# Substitutions in a minibinder against 3-demethoxyubiquinol 3-hydroxylase

How does a small protein grip a surface that offers little charge? The site considered here, on 3-demethoxyubiquinol 3-hydroxylase from Alphaproteobacteria, spans two helical segments and their adjoining loops. It is rich in leucine, threonine and glycine, with a lysine, a glutamine and exposed backbone groups among its polar features.

Target sequence: MAVKKKLKKLKPQDKKLIEEIIRVDHAGEHGATQIYRGQLAIFNENTEFGKEIKEMAEQEEIHKSTFDELIVKEDVKPTIMFPIWNIAGYALGVGTALLGKKAAMACTVAVEEVIGQHYEEQAEELKKRKINPQLLKTVKKFREDELEHHDTGVEHQAEMTTGYVLLSKTIKQLCYTAIKISKKY

Starting binder, a helical design of 70 residues: SREERYERIFREMIEIARGLMPPEEFREFLAMMEYVRERYPDNIDKRFFATSFLFAFFFAGALIERAENQ

Backbone model:
């Protein structure tokens, strides 16, 4: 009995989807890491609050490393905007932290809502096409981690920050734009 | 003085924001500017940097929204 070692060759549109997922998530996880680094440049990491940010940052480092490996393994070109997204993430982290703990957590909540929804959409598409089950498992796991970060931010009264609605809307607009550009470039 | 120069810039930021945002978002922007003033009462440079971040950030958001509504 022959062992079935051949995998079906991916259709061009399925390969494109996988490349877009990896490119976007690679940029997004690096950007999230930079946001937390910016927050920790303002907040003392030795306080109870700072330790919670550091814990979230360490989880994002794991996510980041996973997509660093996938970029190489799947031969995906990182977004051409990669340096700009990293600078923007750091600036966003510093800027919202200067507005205080609640504003910094409002940034975290808004970013995690966008990333979490995007991970869910990616998982649904991978499942529907029945491709790349390892990537599907990764995206589902990382979505659960992002939901935990979201809940941490809400617990720190993110929604009570002055200007929350405008701040959240604006952060989400920037995230959606970065995702849209990173899919293509 | 530097403080007078910064206050003039803040007033200009307010007038630009008034023209870019719906009334309810503009009120939030003003509340955040006042919050920054209260947070850094003795440090005009930190007030300037934080306010400039708010303005640049929300200006970018408004431009994105206008572009998407075309």

At the start, the binder's second helix places E25, E28 and M32 along the target's T162–K169 stretch, while binder Y35, R39 and Y40 reach target L98 and L99. Its third helix contributes F53, L54, F57, F58, I64 and E65.

All structures and changes in binding described here are computed, and none has been checked by experiment. Each variant is built on the running best, initially the starting design, and compared with it.

## E28I/F57H

E28I/F57H comes out behind in the prediction. In the starting binder, E28 hydrogen-bonds to the backbone of target V165 and L166, and F57 lies among target L92, L167, T170, I171 and L174. The variant cannot be placed reliably, so its contacts are unknown. Isoleucine cannot make those side-chain hydrogen bonds, and histidine brings polarity to an oily patch, so either could be responsible.

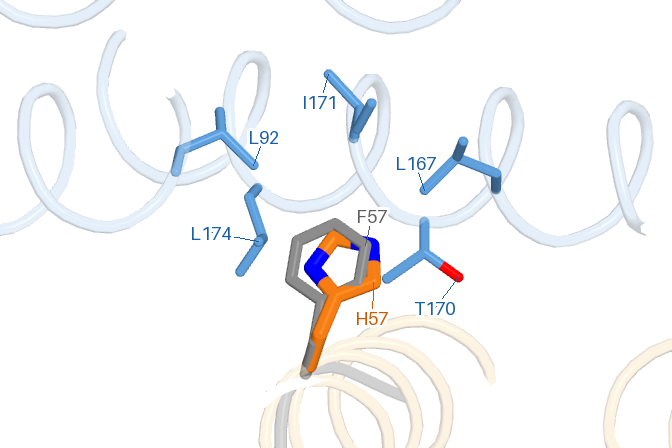
F57H, laid onto the earlier design's pose near target L92, L167, T170, I171 and L174, with the old side chain gray, the new one orange and target residues blue. These views use one predicted model apiece and draw its polar contacts as dashes; only those that persist from model to model count as bonds in the text.

## M32E/I64V

M32E/I64V is predicted to bind more weakly. Binder M32 originally rests against target T162 and G163, and binder I64 against target L174. No dependable model of the new complex emerges. Burying a charge beside the loop may be costly, as may shortening the isoleucine.

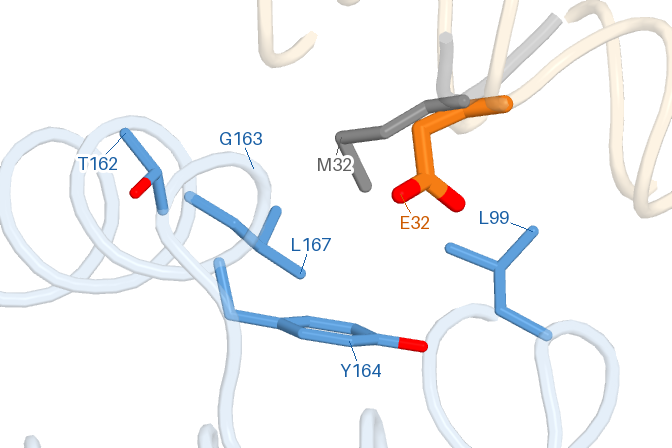
M32E beside target L99, T162, G163, Y164 and L167.

## F59K

F59K leaves predicted binding about the same and is not kept. Neither phenylalanine nor lysine makes lasting contact with the target here, which may be why so drastic a change in chemistry is tolerated.

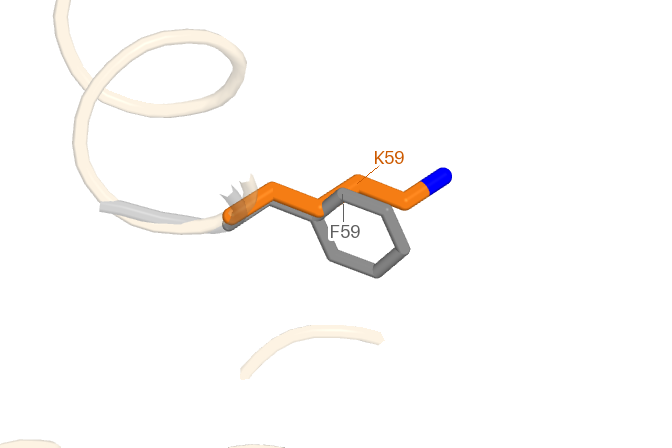
F59K, with no target residue close enough to be drawn.

## E25D/F58V

E25D/F58V comes out level in the prediction, so the starting design stays. Binder D25 preserves the salt bridge to target K169, while V58 still meets target L166 but no longer L167 or T170. Elsewhere, binder M32 gains target L167, and binder Y35 and L54 lose target L99. The interface appears to absorb this rearrangement.

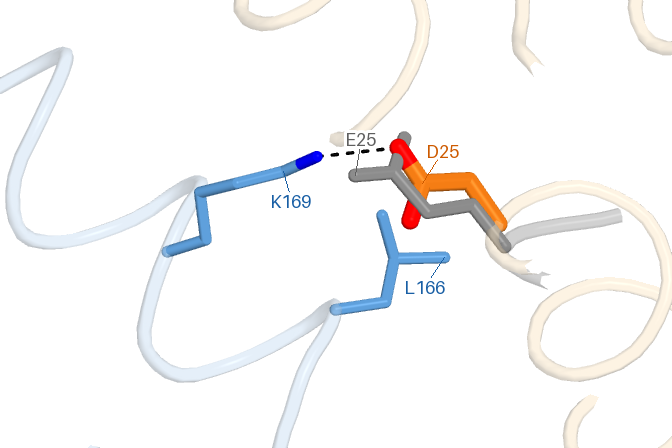
E25D beside target L166 and K169.

## F57L

F57L brings a large predicted gain and becomes the running best. Where phenylalanine touches target L92, L167, T170, I171 and L174, leucine holds steadily only to T170, so the contacts alone do not explain the result. Perhaps the rigid ring crowds the site, and a smaller nonpolar side chain lets the helices settle together. Touching more residues need not mean fitting better.

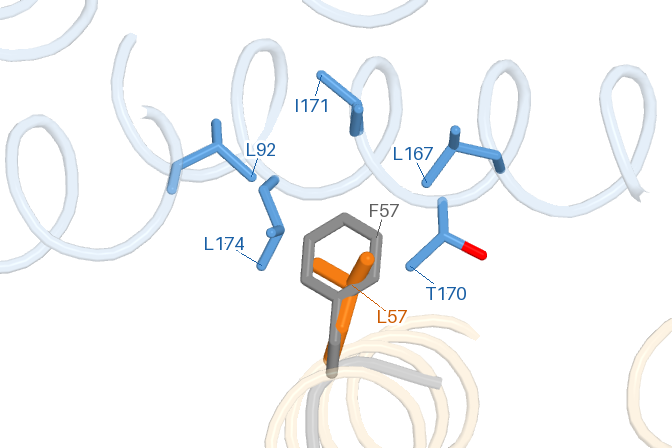
F57L among target L92, L167, T170, I171 and L174.

## Y35F

Y35F makes no appreciable difference to the prediction and is set aside. Removing the hydroxyl costs the binder a hydrogen bond to the backbone of target L99, but the ring still lies against target L99 and T162. That bond seems to add little, plausibly because the hydroxyl must give up water to form it.

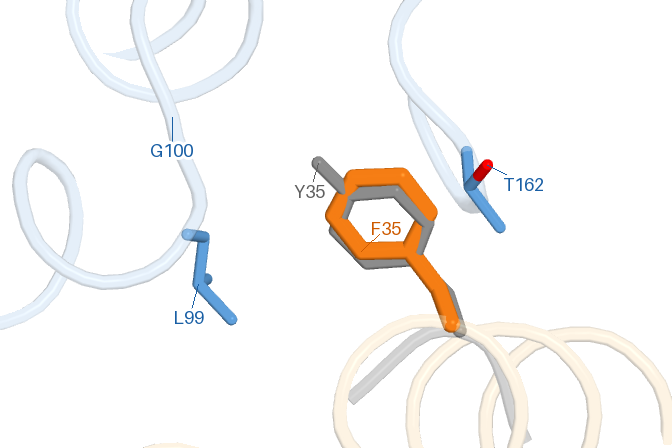
Y35F beside target L99, G100 and T162.

## A17L

With A17L, the binder is predicted to bind more tightly, and the substitution joins F57L in the running best. This position in the first helix has no persistent target contact before or after. Binder M21, however, now reaches target L166. The larger side chain may act indirectly by positioning the loop that carries M21.

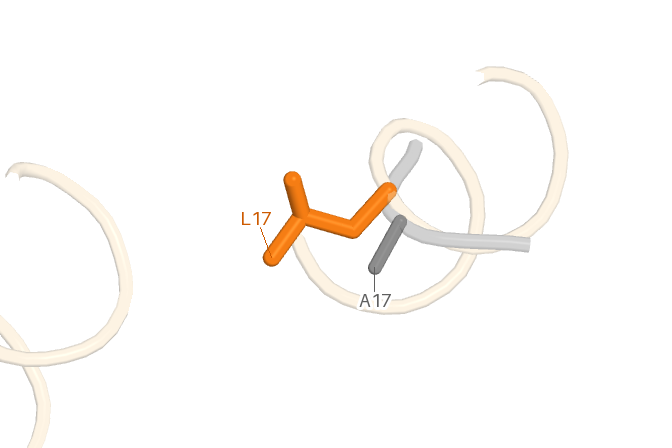
A17L, with no target residue near enough to show.

## E28L/L57W

E28L/L57W produces a large predicted loss. Binder L28 lacks the glutamate's hydrogen bond to the backbone of target L166 and only grazes T162 and G163. The tryptophan spreads across target L99, L166, L167 and T170. Binder Y40, K46 and A50 gain target L98, while binder M21 and E25 leave target L166 and the salt bridge from E25 to target K169 disappears. The bulky ring may tilt the binder, though the change at position 28 could also contribute.

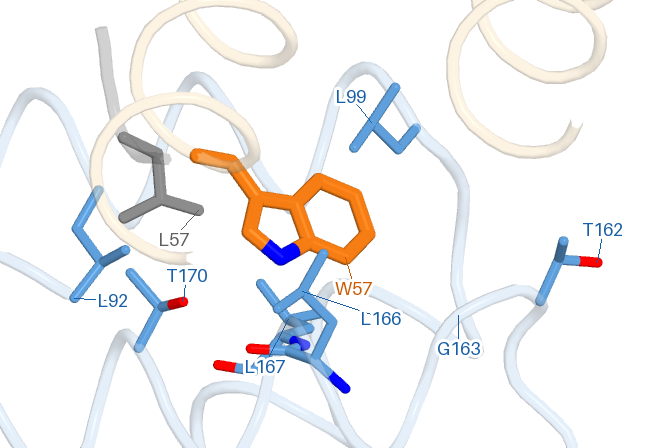
L57W among target L92, L99, T162, G163, L166, L167 and T170.

## F53S

F53S falls behind the running best in the prediction. Binder F53 covers target L92, G95, T96 and L99, whereas serine only brushes G95. Glycine leaves a hollow on a helix surface, and a broad ring probably fills it well. New contacts elsewhere, including binder V36 with target L99, evidently do not compensate.

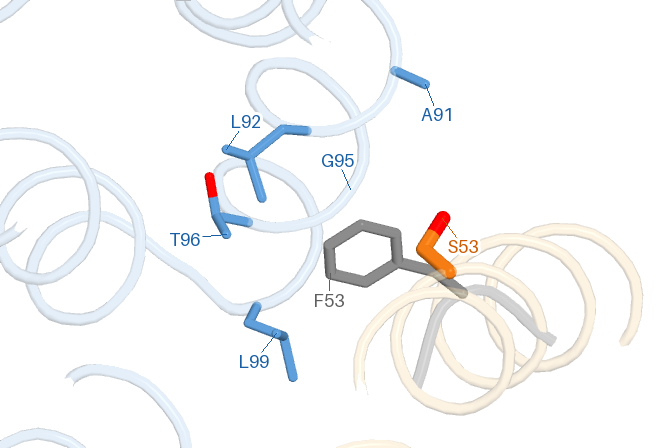
F53S facing target A91, L92, G95, T96 and L99.

## R39L/I64T

Predicted binding is essentially unchanged by R39L/I64T, which is not carried forward. Binder L39 stays against target L99 but lacks the arginine's hydrogen bond to the L98 backbone. Binder T64 skims target Q173, L174 and T177, where isoleucine sits firmly against Q173 and L174. Binder Y35 also loosens from target L99. These interactions appear to have some slack.

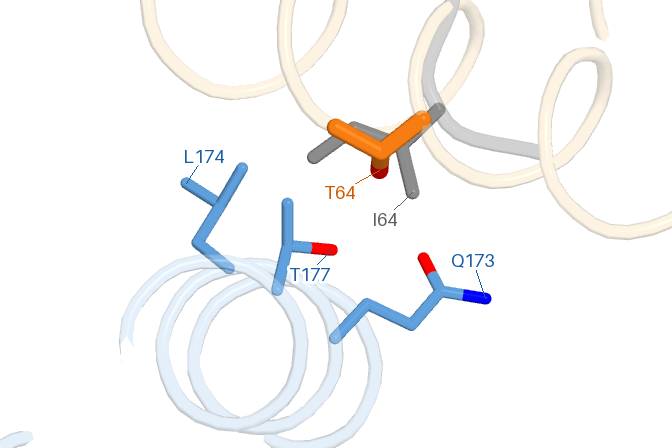
I64T beside target Q173, L174 and T177.

## L57D

L57D is predicted to bind far more weakly. The binder's leucine rests on target T170 amid nonpolar side chains, and the aspartate variant has no trustworthy bound arrangement. A likely reason is that the carboxylate would have to shed water without finding a positive partner.

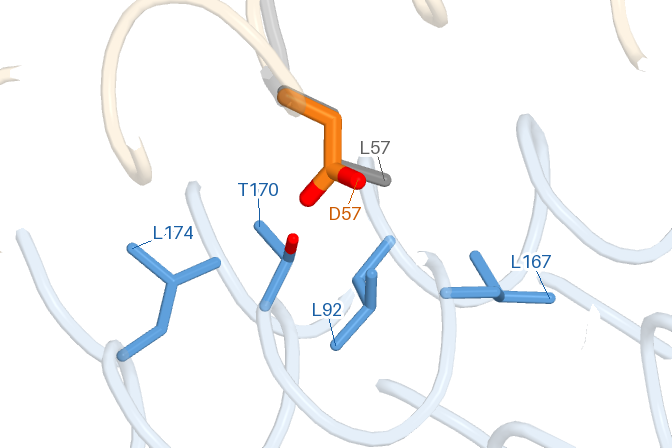
L57D, laid onto the earlier design's pose near target L92, L167, T170 and L174.

## Y35R/F53N

Y35R/F53N comes out far behind in the prediction. Binder R35 loses the tyrosine's hold on target L99 and hardly reaches T162. Binder N53 retains target G95 but gives up L92, T96 and L99. Both substitutions strip nonpolar cover from target L99, a plausible cause, although their shares cannot be separated.

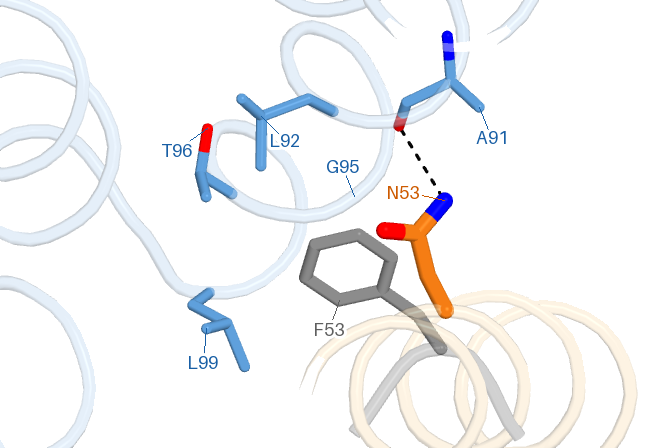
F53N facing target A91, L92, G95, T96 and L99.

## F49A/E68I

F49A/E68I yields a predicted gain, and both substitutions enter the running best. Binder position 49 has only glancing contact with target L98 before and after, and position 68 loses its faint contact with target T177. Nearby, binder E65 gains a hydrogen bond to target Q173. A small adjustment of the third helix could account for this, but neither substitution can be credited alone.

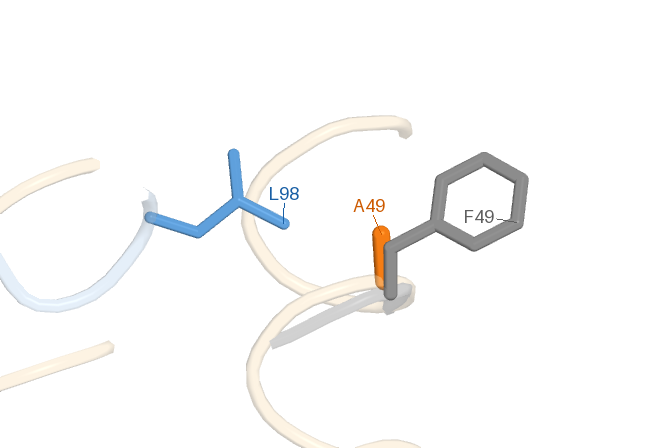
F49A beside target L98.

## Y35M/F59K

Y35M/F59K comes out ahead in the prediction and becomes the running best. Binder M35 lies against target L99 and T162 without the tyrosine's backbone hydrogen bond, and K59 forms no stable target contact. Binder E25 loses some packing against target K169 but keeps the salt bridge. Since F59K alone is neutral in the starting design, a better fit by the flexible methionine is the likelier explanation, though the background has since changed.

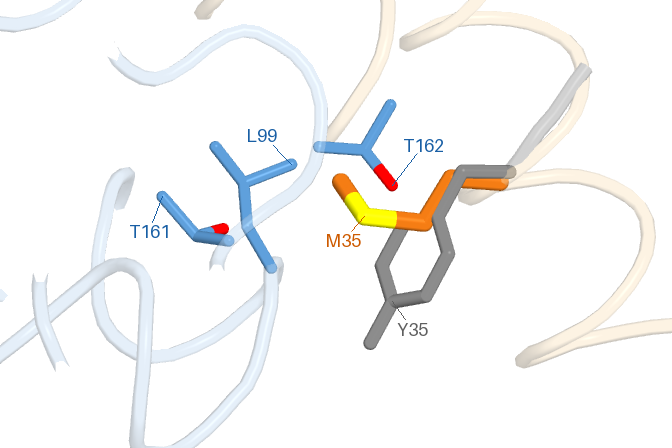
Y35M beside target L99, T161 and T162.

## E28Q/F53S

For E28Q/F53S the result is a predicted loss. Binder Q28 keeps target L166, adds a hydrogen bond to its backbone and reaches G163. Binder S53 retains only G95 from the ring's footprint on the target, and binder E65 loses its bond to target Q173. The outcome resembles that of F53S alone, suggesting that glutamine cannot make up for the missing ring.

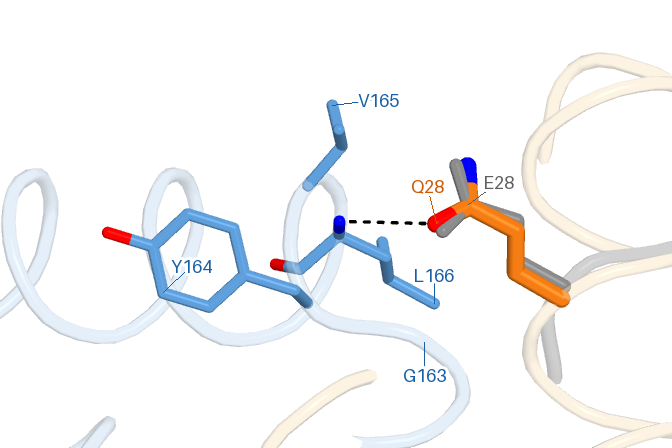
E28Q beside target G163, Y164, V165 and L166.

## F29D/F53M

F29D/F53M is predicted to bind much more weakly. Beforehand, binder F29 just grazes target L166, while F53 spans the patch around target G95. The variant's placement is too uncertain to give contacts. Methionine may replace the flat ring poorly, or aspartate may unsettle the binder's second helix.

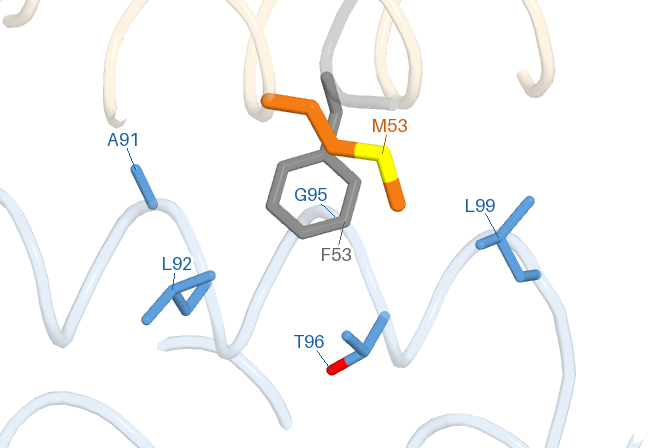
F53M facing target A91, L92, G95, T96 and L99.

## F29L/L57E

F29L/L57E gives a large predicted loss. Binder position 29 keeps its light touch on target L166, but E57 trades the leucine's steady contact with target T170 for marginal ones with L92, T170 and L174. Binder I64 also loses target L174. Given the result for L57D, the charge is the likelier cause, though F29L is not tested alone.

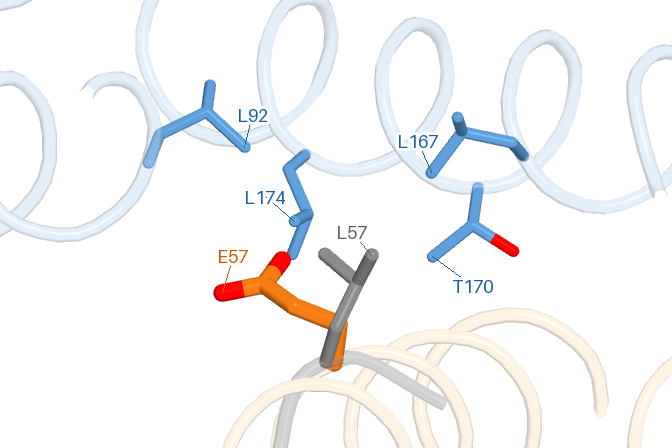
L57E among target L92, L167, T170 and L174.

## The resulting design

The best design overall carries A17L/Y35M/F49A/F57L/F59K/E68I and is predicted to bind far more tightly than the start, with a confidently modelled interface.

Final sequence: SREERYERIFREMIEILRGLMPPEEFREFLAMMEMVRERYPDNIDKRFAATSFLFALFKAGALIERAINQ

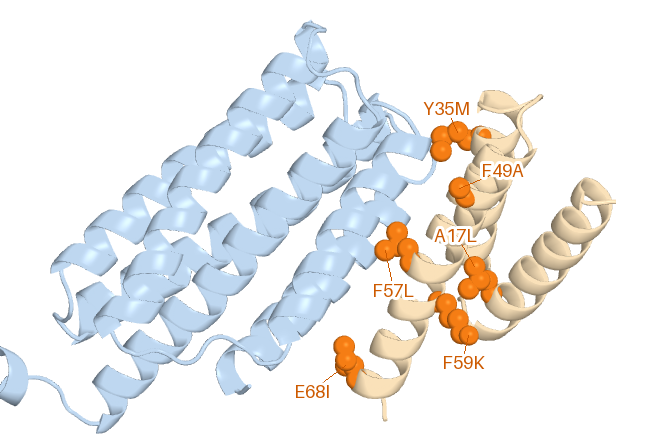
The whole final complex, with the target pale blue, the binder pale orange and side chains that differ from the start as orange spheres.

## What this target wants from a binder

The predictions favor a nonpolar center with carefully sized side chains. Binder position 57 does best with leucine against target T170, and position 53 with phenylalanine over target L92, G95, T96 and L99. Binder M32 and a nonpolar residue at 35, methionine in the best design, cover the loop around target T162. Binder L54 adds contact with target L99, while binder M21, E28 and F58 meet target L166.

Polar interactions surround this center. Binder E25 and E65 pair with target K169, E65 also bonds to target Q173, and binder R39 and Y40 bond to the backbone of target L98. Paired substitutions at binder positions 25 and 58, or 39 and 64, are tolerated. Positions with little direct contact also deserve attention, as A17L and F49A/E68I show.

The predictions argue most clearly against a negative charge or phenylalanine at binder position 57 and a small polar residue at 53. On the weaker evidence of paired substitutions, they also disfavor histidine or tryptophan at 57 and acidic residues at 29 and 32.